# Fitting a nanobody to a PIN domain protein

The surface this nanobody covers on its target, a PIN domain-containing protein, is mostly helical, with a few loops and a mix of polar and greasy side chains. All structures here are computed, and every binding outcome is a prediction drawn from them, not a measurement.

Target: MKVELRLPAEAPANEPARPVVVDTNVALDLLIFSDPRTAPLRTLLAQGRLAWIATQVMRDELERVLAYPHIVERMNYYRVSAEQVLAAFDAQARLVEIAPKVAYVCKDADDQKFIDLAAAHRAILLSKDKAVICMRKRLVNLGADVATEVVWAPANEAAASVLA

Starting nanobody: EVQLVESGGGQVETGGSLRLSCQASGSISSIILMAWFRQRPGKEREFVATIESSDDSTTYGSSVKGRFTISRDNAKSTVYLQMNSLKPEDTAVYYCYADWRGGLSWGQGTQVTVSS

Backbone model:
Amino acid sequence: MKVELRLPAEAPANEPARPVVVDTNVALDLLIFSDPRTAPLRTLLAQGRLAWIATQVMRDELERVLAYPHIVERMNYYRVSAEQVLAAFDAQARLVEIAPKVAYVCKDADDQKFIDLAAAHRAILLSKDKAVICMRKRLVNLGADVATEVVWAPANEAAASVLA
Amino acid sequence: EVQLVESGGGQVETGGSLRLSCQASGSISSIILMAWFRQRPGKEREFVATIESSDDSTTYGSSVKGRFTISRDNAKSTVYLQMNSLKPEDTAVYYCYADWRGGLSWGQGTQVTVSS
Repeated sequence: MKVELRLPAEAPANEPARPVVVDTNVALDLLIFSDPRTAPLRTLLAQGRLAWIATQVMRDELERVLAYPHIVERMNYYRVSAEQVLAAFDAQARLVEIAPKVAYVCKDADDQKFIDLAAAHRAILLSKDKAVICMRKRLVNLGADVATEVVWAPANEAAASVLA
Repeated sequence: EVQLVESGGGQVETGGSLRLSCQASGSISSIILMAWFRQRPGKEREFVATIESSDDSTTYGSSVKGRFTISRDNAKSTVYLQMNSLKPEDTAVYYCYADWRGGLSWGQGTQVTVSS
């Protein structure tokens, strides 16, 4: 399932950074796999237009996932160590407090923490998990925008920007 | 494991031009994106321009778009920032930045001063 969040290539001046919550699979695409679909996210983070937020529990999950045999194999292919991936995470993400649980329960319990954080910060939530994507409309009511990827909006579509 | 060294800073009159260079060394094949940032006096560091290693696509900060151009020379492992139509507001320390697999790297900065 593909759900695109469109953002303009050029930001309005003085626009504050919008928080983004990134689930573990998208973090791997960004930090290890360099998946082409993460290229706009990478640029937005570098520009300071998006601010990556996470909790310690999410970092702990990333650390555990980096030990999975198939992830280790992919890291060896890309010549990157788990320590380097965690350092890149620490350099880019800001650790924040664990968010209160929202009333909407995700079928995948392991993803509830990402939903809770996105709602608490009225953030963009990036996830490829169908259980998370299925909650998209409910999370809009809490101010969170759920998507599978960020893409550049066409030049004439810039006025239709997503407001928090 | 990626080291960055900037050069090309200096003093120039309003309306003039400068070209900054940033040479990368170390694990250069792991570089995903390079960028320029600047820190103006009394301000926080701000984004200037990016270039993606995969396809050389570029983005620019709104205050420099149309005046500044980022480019690469892969044979020299060097990224450039061509700065045209310079204004006193462009006076800053300019930093090279690399996002590479396993980390982020910053250069030590080069001063650009634009006089009236």

Numbering runs sequentially along each chain, with no antibody scheme. At the start, the binder's Ile32 and Leu33 in CDR1 lie against the target's Arg42, while Glu52 and Thr59 in CDR2 hydrogen-bond to the target's Thr43 and Gln47. In CDR3, Arg101 reaches the target's Ile32, Ser34 and Tyr78, and Leu104 meets its Ala91 and Gln92. Each step mutates the binder and is compared with the running best, initially this design.

## Step 1: Positions 32 and 102

Problem: What does I32Q/G102Y do, adding a polar group to CDR1 and a ring to CDR3?

Solution: The pair is predicted to weaken binding, and no reliable pose emerges. Ile32 had rested against the target's Arg42, while Gly102 skimmed its Val80, Gln84, Val85 and Ala88. Glutamine may offer poorer packing, or tyrosine may lack room. The starting design stays.

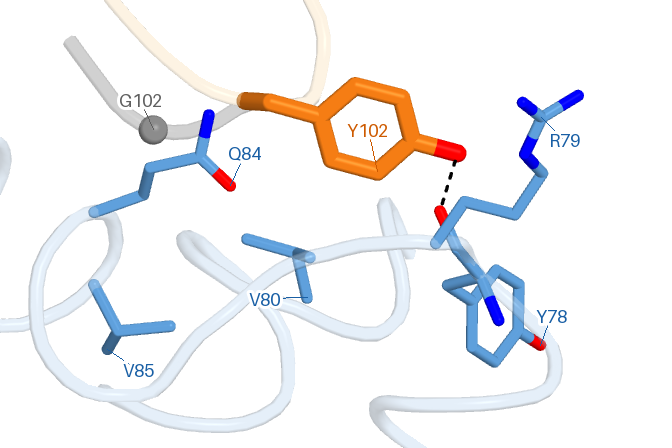
G102Y near the target's Tyr78, Val80, Gln84 and Val85, with the old side chain gray, the new one orange and target residues blue. These views use one predicted model apiece and draw its polar contacts as dashes; some don't hold up in repeat predictions, and the text doesn't count them.

## Step 2: Position 52

Problem: What happens when E52S trades a CDR2 acid for a small hydroxyl?

Solution: Predicted binding is essentially unchanged. Glu52 hydrogen-bonded to the target's Thr43, whereas Ser52 finds no lasting partner. That bond seems to contribute little, perhaps because water can satisfy the same groups. The mutation is not kept.

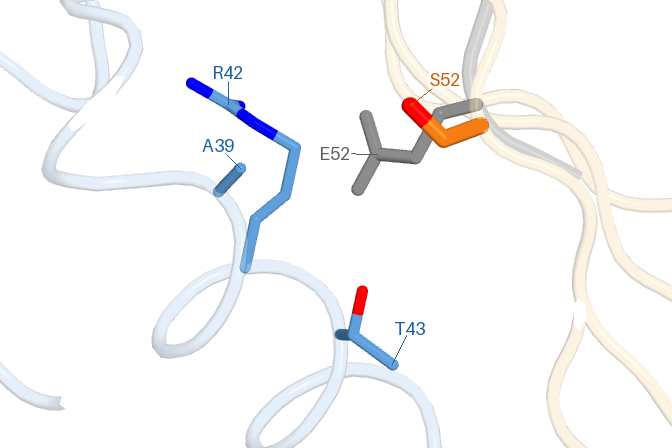
E52S beside the target's Ala39, Arg42 and Thr43.

## Step 3: Positions 52 and 53

Problem: How does CDR2 take E52D/S53F, a shorter acid beside a new aromatic?

Solution: This combination is predicted to strengthen binding. In place of the Thr43 hydrogen bond, Asp52 touches the target's Ala39 and forms a salt bridge with its Arg42. Position 53 has no consistent contact before or after. The binder's Thr59 also gains the target's Trp152, and Arg101 gains its Val80. Charge pairing is a plausible cause, but neither mutation is tested alone. Both enter the running best.

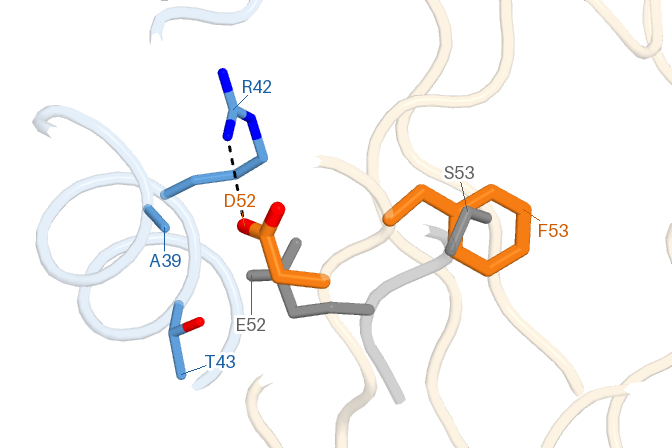
E52D/S53F with the target's Ala39, Arg42 and Thr43.

## Step 4: Positions 33 and 55

Problem: What comes of L33F/D55L, which makes CDR1 bulkier and CDR2 greasier?

Solution: Predicted binding is much weaker, with no dependable placement of the nanobody. Leu33 had contacted the target's Arg42, and Asp55 only grazed its Pro36 and Ala39. A rigid ring may not fit where leucine did, though losing the acid could also matter. Both are dropped.

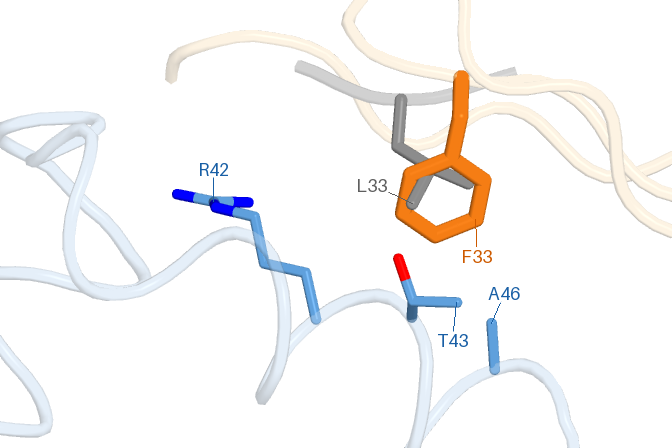
L33F near the target's Arg42, Thr43 and Ala46.

## Step 5: Position 32

Problem: What does an aromatic ring in CDR1 do when I32F comes alone?

Solution: It is predicted to boost binding greatly. Isoleucine touched only the target's Arg42, but phenylalanine spans Arg42 and Ser34. The salt bridge to Arg42 passes from the binder's Asp52 to its Asp99, while Asp52 loses its packing with the target's Ala39 and Thr50 loses Thr43. A flat ring can lie well along arginine, which probably helps. I32F joins the running best.

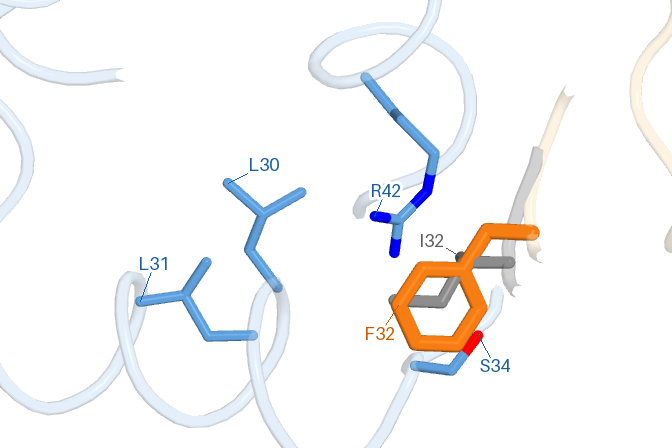
I32F among the target's Leu30, Leu31, Ser34 and Arg42.

## Step 6: Positions 97 and 103

Problem: How does Y97L/G103V fare, with a branched side chain at each of two CDR3 sites?

Solution: The pair is predicted to destabilize the complex severely, leaving the pose uncertain. Tyr97 had leaned on the target's Ala46, and Gly103 brushed its Ala88. Leucine may fall short, or valine may restrict a loop that needs glycine's flexibility. Neither is kept.

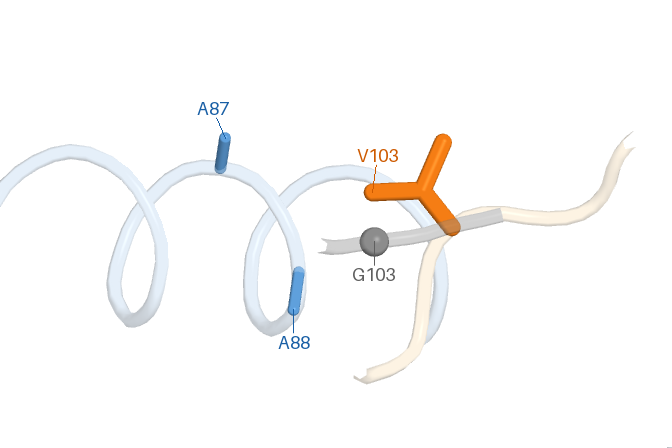
G103V next to the target's Ala87 and Ala88.

## Step 7: Positions 32 and 104

Problem: What follows when F32G/L104G removes a side chain from both CDR1 and CDR3?

Solution: Far weaker binding is predicted, and no convincing arrangement appears. Phe32 had covered the target's Ser34 and Arg42, and Leu104 its Ala91 and Gln92. Glycine can replace neither surface and may loosen both loops. The running best stands.

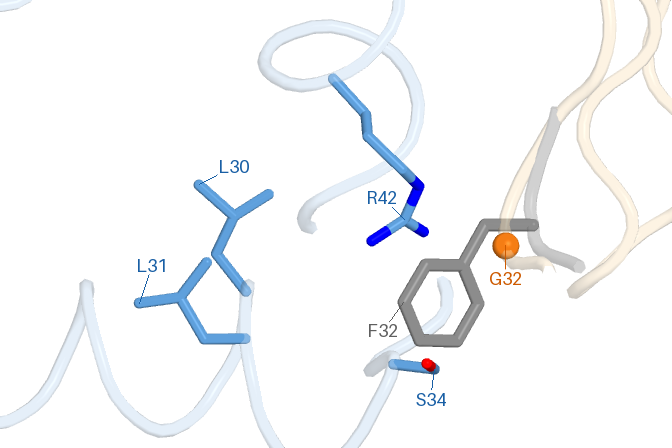
F32G with the target's Leu30, Leu31, Ser34 and Arg42.

## Step 8: Positions 50 and 52

Problem: What is the effect of T50I/D52A, which makes two polar CDR2 residues nonpolar?

Solution: These mutations are predicted to diminish binding. Thr50 only skimmed the target's Thr43, Ala46 and Gln47, and Ile50 presses against all three. Ala52 loses aspartate's faint contact with Ala39 and Thr43. The binder's Arg101 gains a hydrogen bond to the target's Ser34, but Leu33 loses Thr43. Isoleucine may displace useful packing, or the acid may be missed. The pair is discarded.

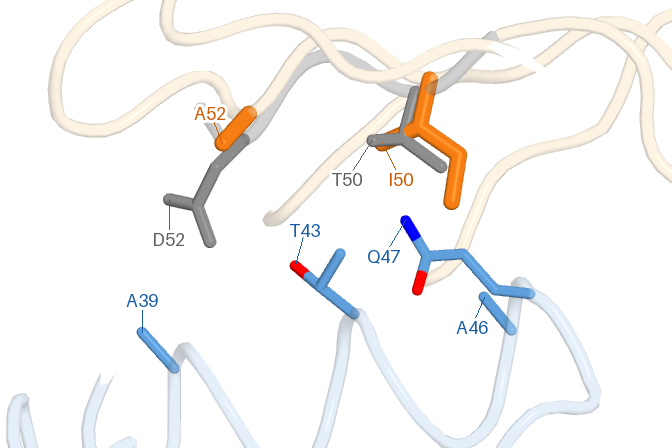
T50I/D52A facing the target's Ala39, Thr43, Ala46 and Gln47.

## Step 9: Positions 97 and 104

Problem: What does Y97G/L104I do to CDR3, removing a ring and shifting a branch point?

Solution: It is predicted to weaken binding sharply, with no trustworthy pose. Tyr97 had met the target's Ala46, and Leu104 its Ala91 and Gln92. Both replacements of Tyr97 have now fared poorly, suggesting that the ring matters, although each had a companion mutation. Nothing carries forward.

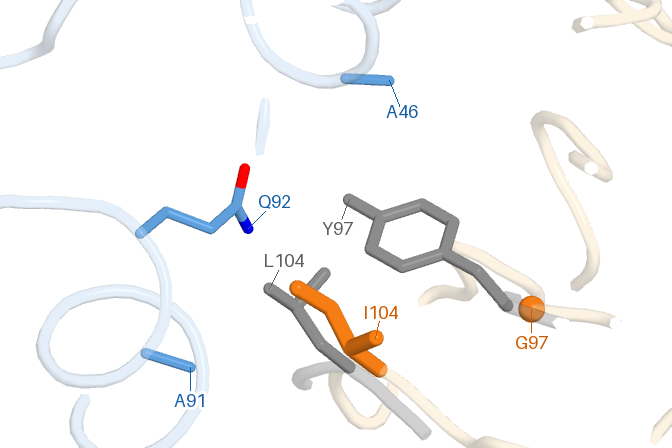
Y97G/L104I with the target's Ala46, Ala91 and Gln92.

## Step 10: Position 52

Problem: What happens when D52E restores the longer acid to CDR2?

Solution: Predicted binding holds about level. Aspartate grazed the target's Ala39 and Thr43, and glutamate rests against Ala39. With Asp99 now pairing with the target's Arg42, the length of this acid seems unimportant. Asp52 remains.

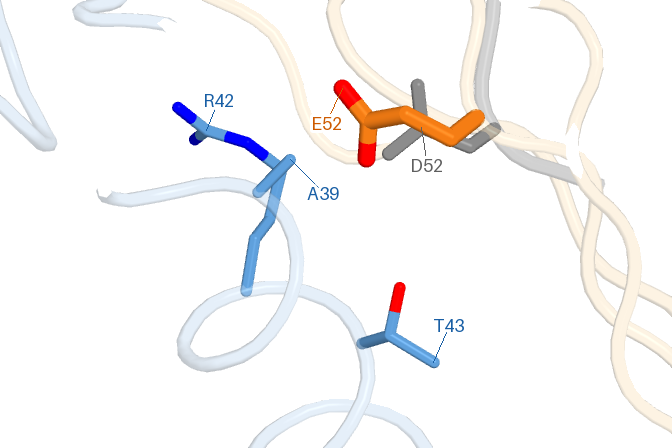
D52E near the target's Ala39, Arg42 and Thr43.

## Step 11: Position 104

Problem: How does L104V, which trims one carbon from a CDR3 side chain, affect the complex?

Solution: It is predicted to destabilize the complex. Valine touches the target's Ala91 and Gln92 just as leucine did, so the contacts offer no clear explanation. The running best keeps Leu104.

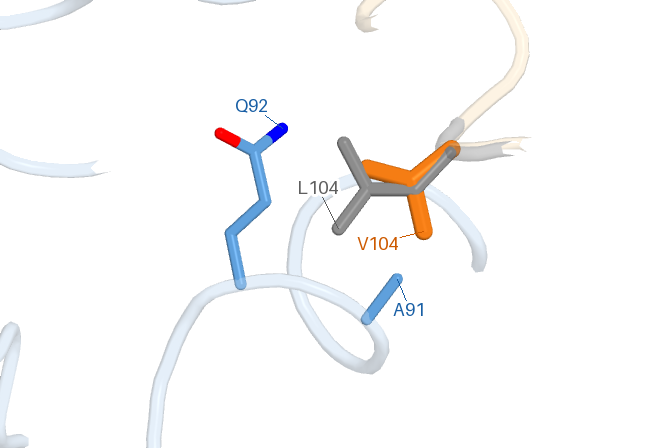
L104V against the target's Ala91 and Gln92.

## Step 12: Position 32

Problem: What does F32Y do by adding a hydroxyl to the CDR1 ring?

Solution: Predicted binding is much weaker. Tyr32 keeps phenylalanine's contacts with the target's Ser34 and Arg42, and adds a hydrogen bond to Ser34. However, the binder's Arg101 moves its hydrogen bond from the backbone of the target's Ile32 to that of Tyr78. Accommodating the hydroxyl may disturb a more valuable interaction. Phe32 stays.

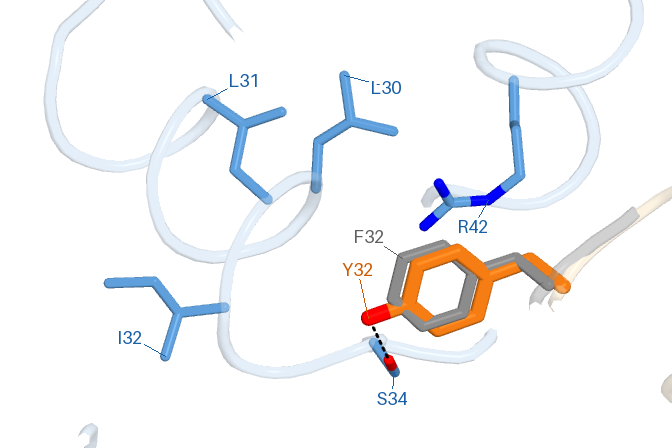
F32Y among the target's Leu30, Leu31, Ile32, Ser34 and Arg42.

## Step 13: Positions 100 and 104

Problem: What results when W100F/L104V shrinks two CDR3 side chains together?

Solution: The pair is predicted to stabilize the complex. Neither ring at position 100 holds a target contact. Val104 keeps the target's Gln92 but not Ala91, and the binder's Tyr97 loses the target's Ala46. Since L104V alone was unfavorable, W100F makes the difference in this background, perhaps by changing how the loop sits. The contacts themselves do not explain the gain. Both mutations enter the running best.

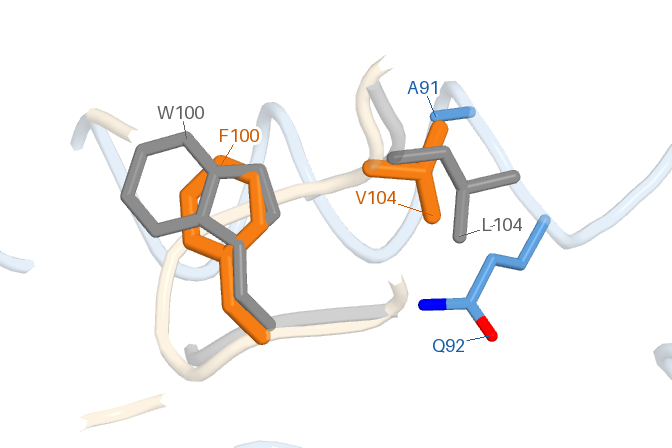
W100F/L104V with the target's Ala91 and Gln92.

## Step 14: Positions 33 and 50

Problem: How does L33H/T50I play out, with a polar ring in CDR1 and more hydrocarbon in CDR2?

Solution: It is predicted to diminish binding greatly. Leu33 touched the target's Arg42 and Thr43, whereas His33 meets Arg42 and Ala46. Ile50 settles against Thr43, which threonine only brushed. The binder's Phe37 gains Ala46, but Thr59 loses its hydrogen bond to the target's Gln47. The new packing may be a poor trade for the old. Neither mutation survives.

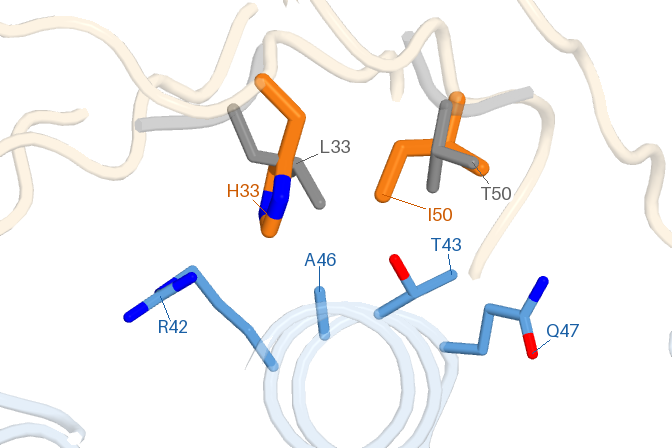
L33H/T50I along the target's Arg42, Thr43, Ala46 and Gln47.

## Step 15: Positions 52 and 104

Problem: What happens when D52K/V104L reverses a CDR2 charge and returns leucine to CDR3?

Solution: Much weaker binding is predicted, and the pose is unresolved. Asp52 had lain lightly against the target's Ala39 and Thr43, and Val104 against Gln92. Lysine may be repelled by the target's nearby Arg42, but leucine could also suit the Phe100 loop poorly. Both are set aside.

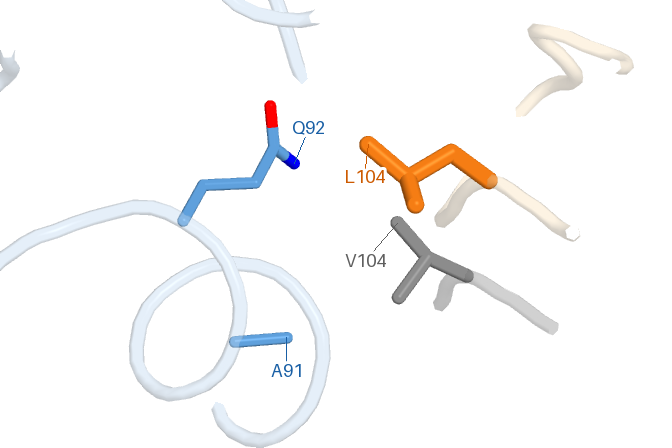
V104L beside the target's Ala91 and Gln92.

## Step 16: Positions 59 and 102

Problem: What does T59M/G102L do, placing larger nonpolar side chains in CDR2 and CDR3?

Solution: The pair is predicted to destabilize the complex heavily, and no firm pose is found. Methionine lacks the hydroxyl that let Thr59 hydrogen-bond near the target's Gln47. Gly102 had skimmed the target's Leu31, Val80, Gln84 and Ala88, where leucine may be crowded, as tyrosine may have been. The running best is unchanged.

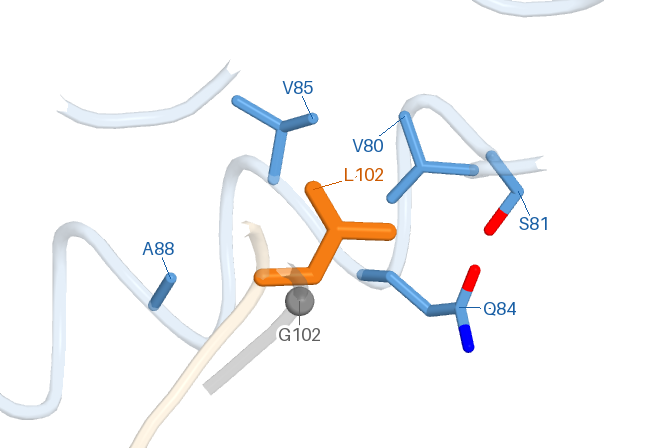
G102L, laid onto the earlier design's pose, near the target's Val80, Ser81, Gln84, Val85 and Ala88.

## What this target wants from a binder

The best design overall comes from step 13 and carries I32F/E52D/S53F/W100F/L104V. Its modelled interface is confident, and its predicted binding is far stronger than at the start.

Final nanobody: EVQLVESGGGQVETGGSLRLSCQASGSISSIFLMAWFRQRPGKEREFVATIDFSDDSTTYGSSVKGRFTISRDNAKSTVYLQMNSLKPEDTAVYYCYADFRGGVSWGQGTQVTVSS

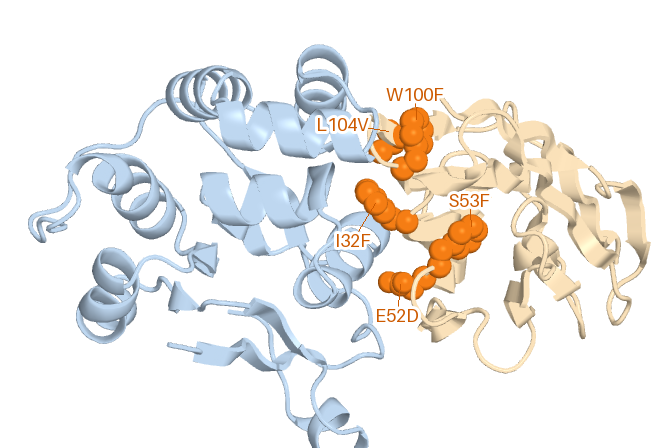
The final complex, with the target pale blue, the binder pale orange and side chains that differ from the start as orange spheres.

The predictions favor surrounding the target's Arg42 with a phenylalanine at binder position 32, a leucine at 33 and an acid at 99. The binder's Arg101 supplies a hydrogen bond to the backbone of the target's Ile32 and lies against Tyr78 and Val80. The target's Gln47 takes a hydrogen bond from Thr59 and packing from framework Phe47, while its Glu10 pairs with framework Lys65. Valine at 104, against the target's Gln92, is favored only alongside Phe100. Position 52 accepts either acid.

The clearest thing to avoid is tyrosine at 32. Mutations made in pairs also argue, less certainly, against rings at 33, isoleucine at 50, lysine at 52, replacing Tyr97 or Thr59, and enlarging Gly102 or Gly103. On this surface, an added contact can cost an existing one, and it does not by itself mean stronger predicted binding.